User: The target is a CYTH domain-containing protein from bacteria, and its sequence is: MSEIETKSIEITNLHEAHPQLRAQDFRSPLIRRLLKVSSYRDGACVLSDSFRPPGAEEPTQRTLTLSWAGLKRDFEQVIKTYQEPVITEFATLGLACILVAKRAGLEITEVTRRGDRADYWLGDRQFLLEVSGQQTGNLEALCEEKAIQLLENPFGKPGYVCVASYDCLGARLWFYQKSGTEA
The binder is a 68-residue minibinder, and its starting sequence is: SAEERERQRAALAVQQQRTDEQLEKVQKNSAKSRMTSKDRQEQRQLNLRLTGIATEYFKLKREEEEEQ

Backbone model:
């Protein structure tokens, strides 16, 4: 079996790792962002991702091959219904579903409340998750901005920041905690 | 044919390996500091090349499955 096939993830099945979410809602927005930067209408797209778990000083650089078999019936409706920033947000949530499960081995379980400085809870509220995507721009700068935001949360909890910049086909899933606090 | 598909897969594997090596170099050079605009453009181009390789691989796989 080729390395291409064994490393690929079919995005049809986003919901399997995150049964608490309507993760299939993120599929068409994700494909839309991948098609916008890719010349191929269906099949595959390759991104670079950087993963930094708790306790690691150095991230691991990897590639992520995403595949899909055609477009969902609702694809055009999604494109016509949502403005571009919303599509980008949902696309990046789809990507976060993949990276959180594949790299961190965690489940996204529920949204937080307004003012909590992060978007989601992971596991049994073990960690926070902040998700942010952009079409253009510096991936590292976005990650730093969101890390500062996440570390200001009222719970004192550590967490992951998941960011993407679609024009560079890049993503990041990095763990953050305040220095000197308990994990 | 089966022989032609196998030749094409072998060529794709070589292309993938070469492209992965180039990508690792770009990522290593940027690991200690922020990625420059040129680094982001190069990473994007290499990922687009890998995308083409993956797309061709799955095309060949579907053709093989249809023949069986």
């Amino acid at each position: 079996m080729s390395e291409i096939e064994t490393k690929s993830i079919e995005i049809t099945n986003l919901h399997e790792a995150h049964p608490q979410l309507r993760a299939q809602d993120f599929r068409s927005p994700l494909i839309r962002r991948l098609l916008k930067v890719s010349s191929y209408r269906d099949g595959a797209c390759v991104l670079s991702d950087s993963f930094r778990p708790p306790g690691a000083e150095e991230p691991t650089q990897r590639t992520l091959t995403l595949s899909w078999a055609g477009l969902k019936r609702d694809f055009e409706q999604v494109i016509k219904t949502y403005q571009e920033p919303v599509i980008t947000e949902f696309a990046t949530l789809g990507l976060a579903c993949i990276l959180v499960a594949k790299r961190a081995g965690l489940e996204i379980t529920e949204v937080t409340r307004r003012g909590d400085r992060a978007d989601y809870w992971l596991g049994d509220r073990q960690f926070l998750l902040e998700v942010s995507g952009q079409q253009t721009g510096n991936l590292e700068a976005l990650c730093e901005e969101k890390a500062i935001q996440l570390l200001e949360n009222p719970f004192g909890k550590p967490g992951y920041v998941c960011v993407a910049s679609y024009d560079c086909l890049g993503a990041r899933l990095w763990f953050y905690q305040k220095s000197g606090t308990e994990a | 044919s089966a022989e032609e598909r196998e030749r094409q897969r072998a060529a794709l594997a070589v292309q993938q390996q070469r492209t992965d090596e180039q990508l690792e170099k770009v990522q290593k050079n940027s690991a200690k500091s922020r990625m420059t605009s040129k680094d982001r453009q190069e990473q994007r181009q290499l990922n687009l090349r890998l995308t083409g390789i993956a797309t061709e691989y799955f095309k060949l796989k579907r053709e093989e499955e249809e023949e069986q």
Where on the target does the binder sit?

Expert: Mostly with its second helix along target strand residues D42 to S48 and the neighbouring loop and strand from Y166 to L169. Binder N47, L48, L50 and T51 lie there. Further along that helix, Y57 and F58 meet the target's S2, I4, E5, S8 and S67. The first helix adds Q16 against the target's I4 and Q27 against its S48 and Q61, while R34 in the loop between helices touches the target's A141. All of this is modelled: the structures, and every gain or loss in binding discussed here, are computer predictions, not laboratory measurements.

User: Take the double mutant first: Q to M at position 27 and L to F at position 50. How does it do against the start?

Expert: Computed binding goes down sharply, so the start remains the running best. In the start, Q27 hydrogen-bonds to the target's S48 and rests on its Q61, while L50 sits against the target's V46. The mutant has no reliably predicted placement, so its new contacts can't be read. Methionine can't replace glutamine's hydrogen bond, which may hurt, but the pair doesn't show which swap does the damage.

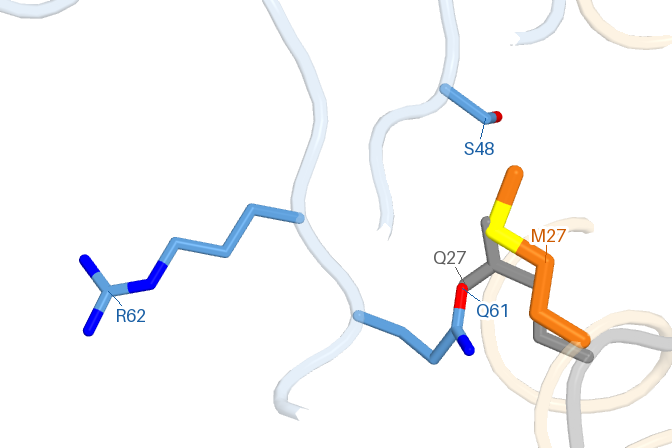
Q to M at position 27, with the old side chain in gray, the new one in orange and target residues S48, Q61 and R62 in blue, laid onto the earlier design's pose. Only one of the repeated predictions is pictured each time, with dashes for its possible hydrogen bonds; the description keeps to bonds found in a majority of the models.

User: Now T to I at position 51, in the second helix, again on the start. What does that do?

Expert: It is predicted to weaken binding greatly, and the start stays the running best. T51 touches the target's Y40 and C45 and hydrogen-bonds to the backbone of its V46. Isoleucine has no polar group to make that bond, which probably contributes to the loss. Here too the mutant's placement is too uncertain to show what replaces the old contacts.

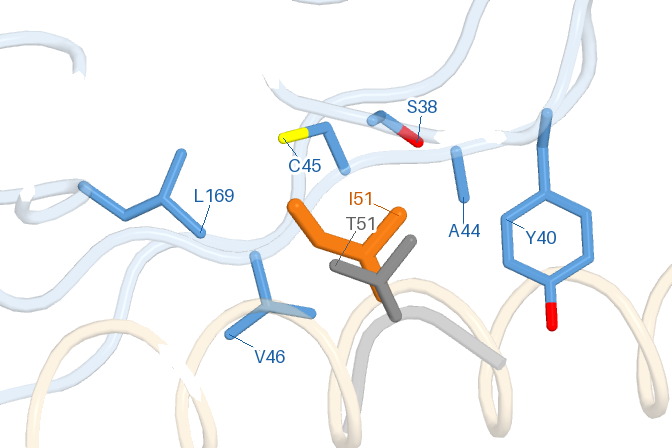
T to I at position 51, laid onto the earlier design's pose, with target residues S38, Y40, A44, C45, V46 and L169.

User: What about N to Q at position 47, nearer the middle of the second helix?

Expert: Predicted binding is about level, so the swap is not carried forward. N47 touches the target's V46, L47 and L169, and hydrogen-bonds to S48 and to the backbone of L169. Q47 keeps the L169 contacts and gains a bond to the backbone of V46, but loses the one to S48. Both side chains end in an amide, which likely explains why one can stand in for the other.

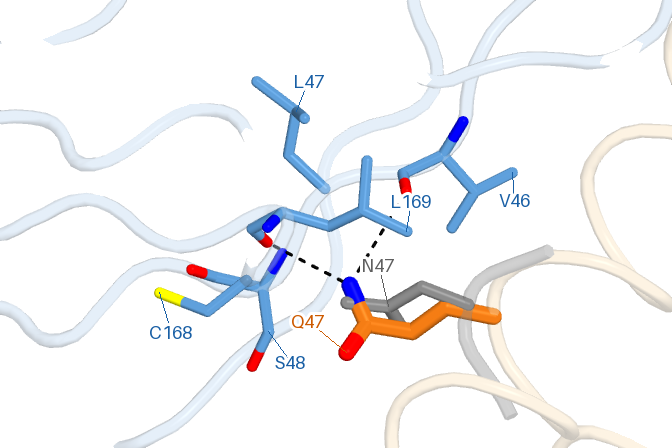
N to Q at position 47, with target residues V46, L47, S48, C168 and L169.

User: Back to position 51, this time T to S, still on the start. Does it matter?

Expert: Yes, this mutant is predicted to bind more tightly, and S51 is carried forward in the new running best. Serine gives up the touch on the target's Y40 but keeps C45 and the hydrogen bond to the backbone of V46. The retained hydroxyl fits with serine faring better than isoleucine. Why it beats threonine isn't clear from the contacts, since binder R44 and K61 also lose polar contacts with the target's D167 and E5.

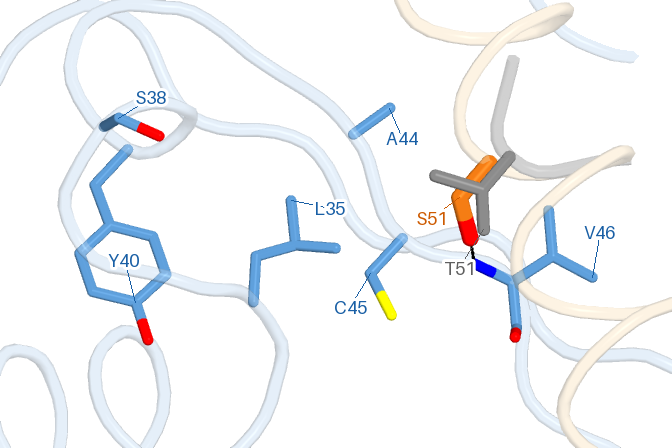
T to S at position 51, with target residues L35, S38, Y40, A44, C45 and V46.

User: With S51 in place, try T to S at position 55, one helical turn further on.

Expert: Computed binding hardly moves, and T55 stays. In the running best, T55 rests on the target's G43 and hydrogen-bonds to the backbone of A44; S55 only grazes A44. Losing those contacts at so little cost suggests that they contribute little here.

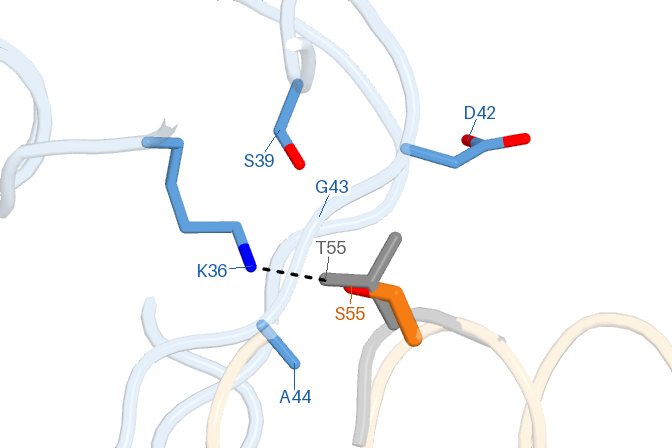
T to S at position 55, with target residues K36, S39, D42, G43 and A44.

User: And L to F at position 50 by itself, on the running best?

Expert: Computed binding drops steeply, so L50 stays. Leucine sits against the target's V46, and with phenylalanine the model again finds no dependable placement. Both side chains are greasy, so the likelier problem is phenylalanine's larger, flat ring. This swap alone is enough for a large loss, which leaves the share of Q to M in the first mutant unknown.

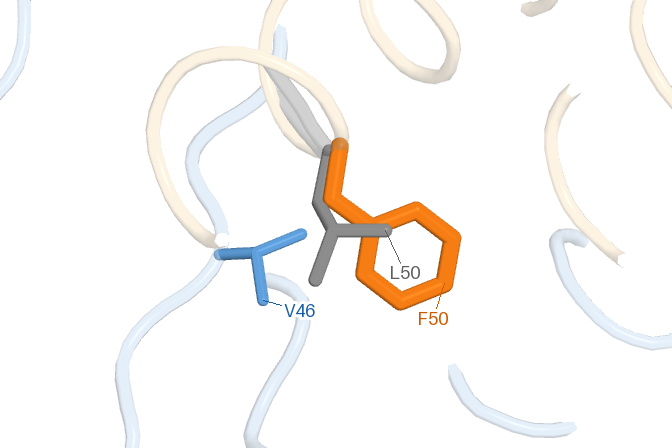
L to F at position 50, with target residue V46.

User: Next, a pair: R to G at position 34, in the loop, and Y to L at position 57, in the second helix.

Expert: The pair is predicted to bind much more weakly, and neither swap is kept. R34 lies against the target's N138, E140 and A141 and forms a salt bridge with E144; G34 merely brushes E140. Y57 rests on the target's E5, while L57 has no lasting contact. Charge and aromatic surface are both lost, and this mutant can't say which matters more.

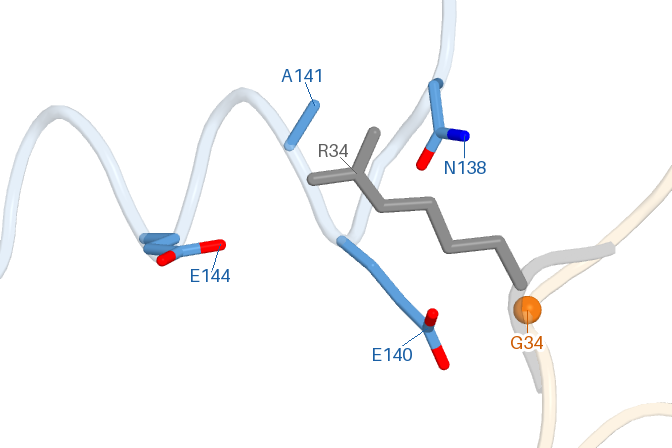
R to G at position 34, with target residues N138, E140, A141 and E144.

User: Then R to T at position 34 together with F to Q at position 58?

Expert: Predicted binding falls plainly, and the running best is unchanged. T34 loses the salt bridge to the target's E144 and only skims N138 and E140. F58 sits against the target's S8, A44 and S67, whereas Q58 makes only light contact around the same spot. Glutamine is more polar than phenylalanine and probably suits this patch less, though the two swaps can't be separated.

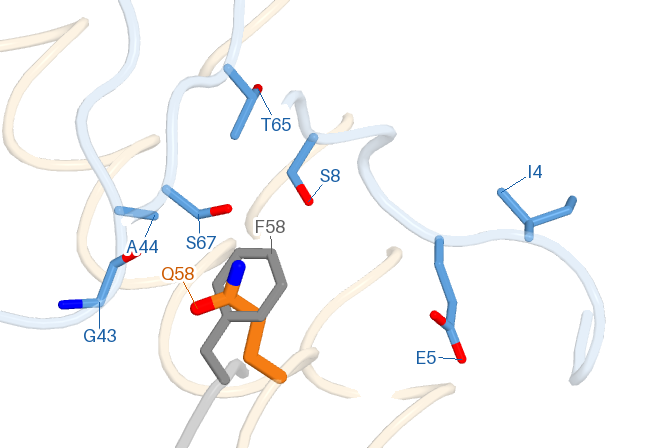
F to Q at position 58, with target residues I4, E5, S8, G43, A44, T65 and S67.

User: What does Y to L at position 57 do alone?

Expert: It is predicted to weaken binding plainly, so Y57 stays. The tyrosine's contact with the target's E5 disappears, and leucine finds no steady partner. Leucine lacks both the ring and the hydroxyl, a likely reason for the loss. Binder R44 also ends up near the target's K36, an unhelpful meeting of like charges.

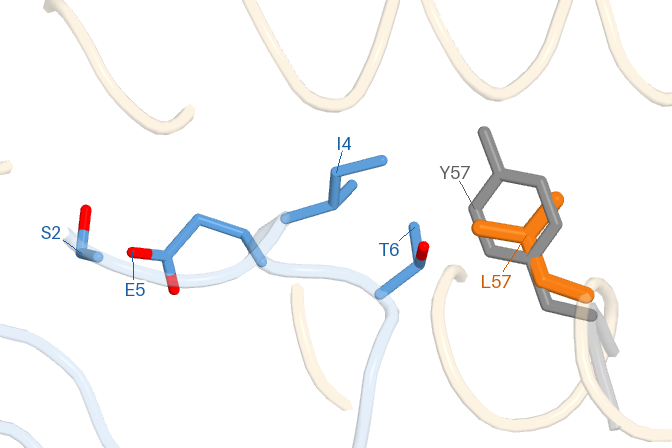
Y to L at position 57, with target residues S2, I4, E5 and T6.

User: Consider R to K at position 44 paired with L to F at position 50.

Expert: Computed binding again falls a long way, and neither swap is retained. R44 hydrogen-bonds to the backbone of the target's Y166 and touches D167 and C168. The mutant has no trustworthy placement, so K44 can't be judged from its contacts. L to F at position 50 already brings a large loss alone, which may account for this one; the effect of R to K stays open.

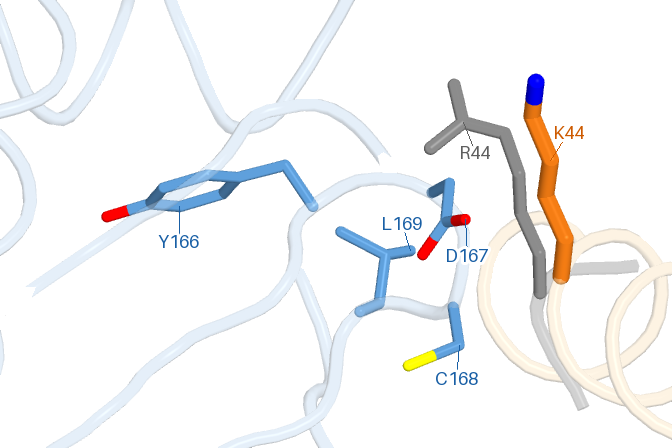
R to K at position 44, laid onto the earlier design's pose, with target residues Y166, D167, C168 and L169.

User: Two neighbours in the loop: R to N at position 34 and M to Y at position 35.

Expert: This mutant is predicted to bind more weakly, by a clear margin, and the running best stands. N34 loses all of R34's steady contacts, including the salt bridge to the target's E144. Y35 gains contact with the target's E140, but the hydrogen bond from M35's backbone to N138 is gone. Asparagine's lack of charge may matter, but the pair hides each swap's share.

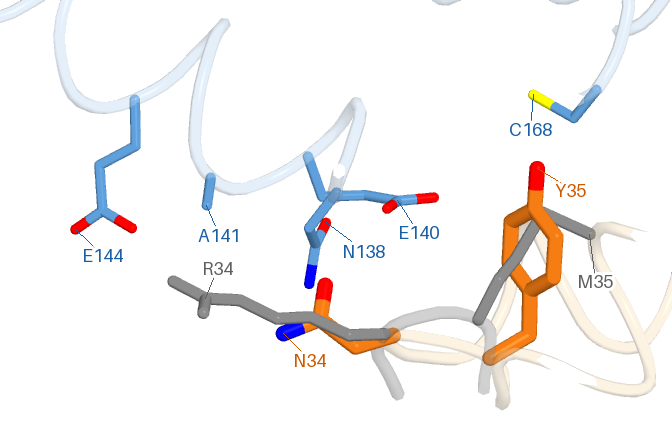
R to N at position 34 and M to Y at position 35, with target residues N138, E140, A141, E144 and C168.

User: And F to K at position 58, as a single swap?

Expert: Computed binding goes down heavily, and F58 is kept. Phenylalanine rests on the target's S8, A44 and S67; with lysine, no placement can be relied on. Putting a charge where a greasy ring was buried against the target is the probable cause.

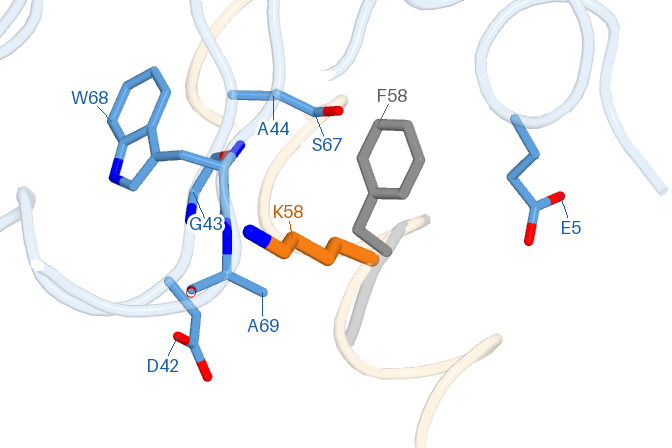
F to K at position 58, laid onto the earlier design's pose, with target residues E5, D42, G43, A44, S67, W68 and A69.

User: What of E to A at position 24, in the first helix, with G to A at position 52, in the second?

Expert: The pair is predicted to strengthen binding plainly, so A24 and A52 join S51 in the running best. Neither position has a steady target contact before or after, and T55 even loses its bond to the backbone of the target's A44. The contacts therefore don't explain the gain. Alanine favors helices, so a steadier binder is one possibility, with the credit undivided.

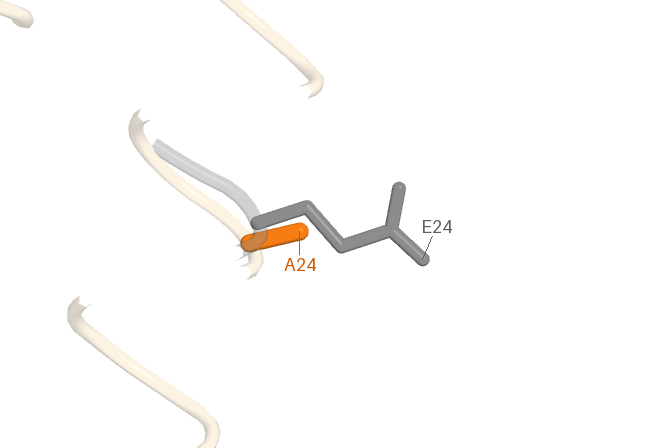
E to A at position 24, where no target residue is close enough to be drawn.

User: On that new version, combine R to G at position 34 with T to V at position 55.

Expert: Predicted binding improves plainly, and both swaps are carried forward. G34 gives up the arginine's salt bridge to the target's E144, and M35's backbone bond to N138 goes too. V55, however, settles against the target's A44, which T55 only grazed, and binder R62 gains a salt bridge with the target's D42. Valine is greasier than threonine and may suit A44 better, but the pair doesn't reveal which swap helps.

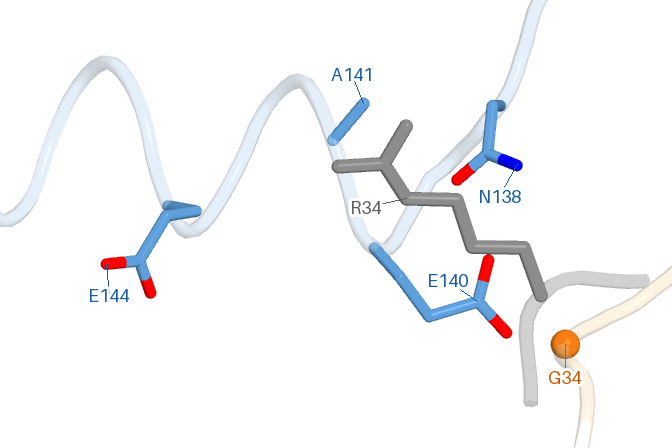
R to G at position 34, with target residues N138, E140, A141 and E144.

User: Now D to Q at position 20 and Q to L at position 27, both in the first helix.

Expert: Computed binding declines severely, and the running best holds. Q27's hydrogen bond to the target's S48 is lost, and L27 only grazes S48 and Q61. Q20 brushes the target's E5, where D20 had no steady contact, while binder R9 loses its salt bridge with that same E5. Leucine can't replace glutamine's polar contact, a plausible part of the loss, but D to Q may share the blame.

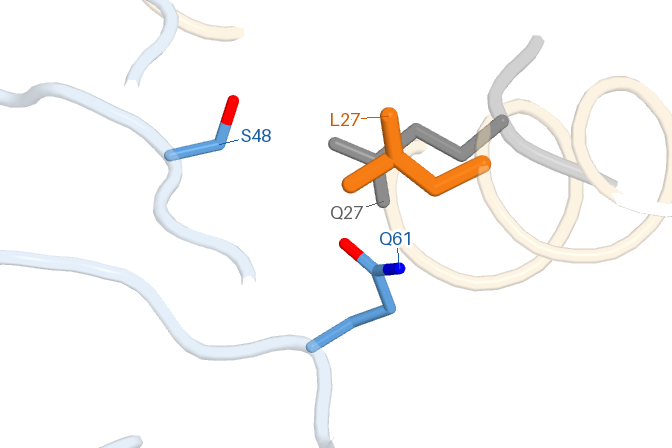
Q to L at position 27, with target residues S48 and Q61.

User: And A to E at position 13 with L to N at position 23?

Expert: This pair is predicted to bind far more weakly, so neither swap is kept. E13 gains a hydrogen bond to the target's S2, and N23 touches S48 and T63 as lightly as L23 did. Elsewhere, R9's salt bridge with the target's E5 and Q27's bond to S48 vanish, though binder R40 gains a salt bridge with E140. With contacts both won and lost, the size of the drop isn't really explained.

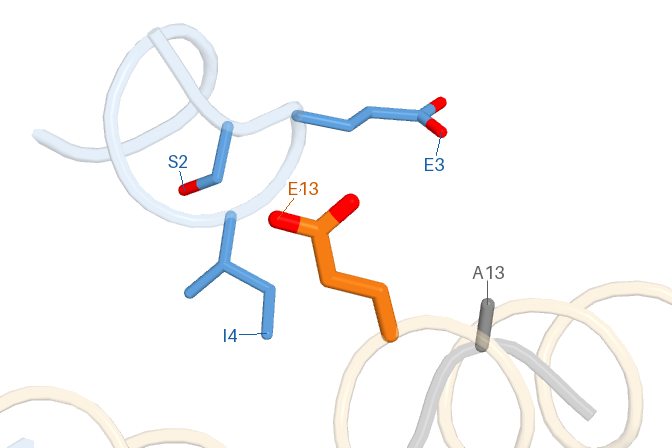
A to E at position 13, with target residues S2, E3 and I4.

User: Which design is the overall best, then?

Expert: It is the one carrying S51, A24, A52, G34 and V55, predicted to bind far more tightly than the start. Its sequence is: SAEERERQRAALAVQQQRTDEQLAKVQKNSAKSGMTSKDRQEQRQLNLRLSAIAVEYFKLKREEEEEQ

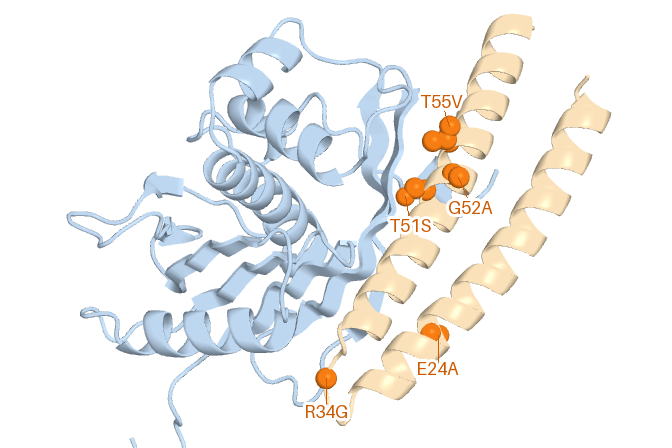
The whole final complex, with the target in pale blue, the binder in pale orange and the side chains that differ from the start as orange spheres.

User: So what does this target want from a binder?

Expert: The predictions favor a second helix that alternates greasy and polar contacts. Position 50 wants leucine against the target's V46, not the bulkier phenylalanine. Position 51 wants a small hydroxyl side chain, serine over threonine, to bond with V46's backbone; isoleucine is best avoided. Position 47 wants an amide, and asparagine or glutamine will do.

Further along, position 58 wants phenylalanine against the target's S8, A44 and S67. Lysine is strongly disfavored, and glutamine looks poor, though it was tried only in a pair. Tyrosine at 57 beats leucine beside the target's E5. At 55, threonine and serine score alike, and valine looks promising against A44, but it came with glycine at 34.

In the first helix, glutamine at 27 is the safer choice for reaching the target's S48 and Q61, since both greasy replacements sat in pairs that lost heavily. Arginine at 34 seems dispensable: glycine there is part of one improved pair, despite losing the salt bridge to E144. Positively charged binder residues also fit near the target's acidic E5 and D42, as R9 and R62 do in the final model, but crowd its K36. Finally, alanines at 24 and 52 are a reminder that residues away from the interface may matter too.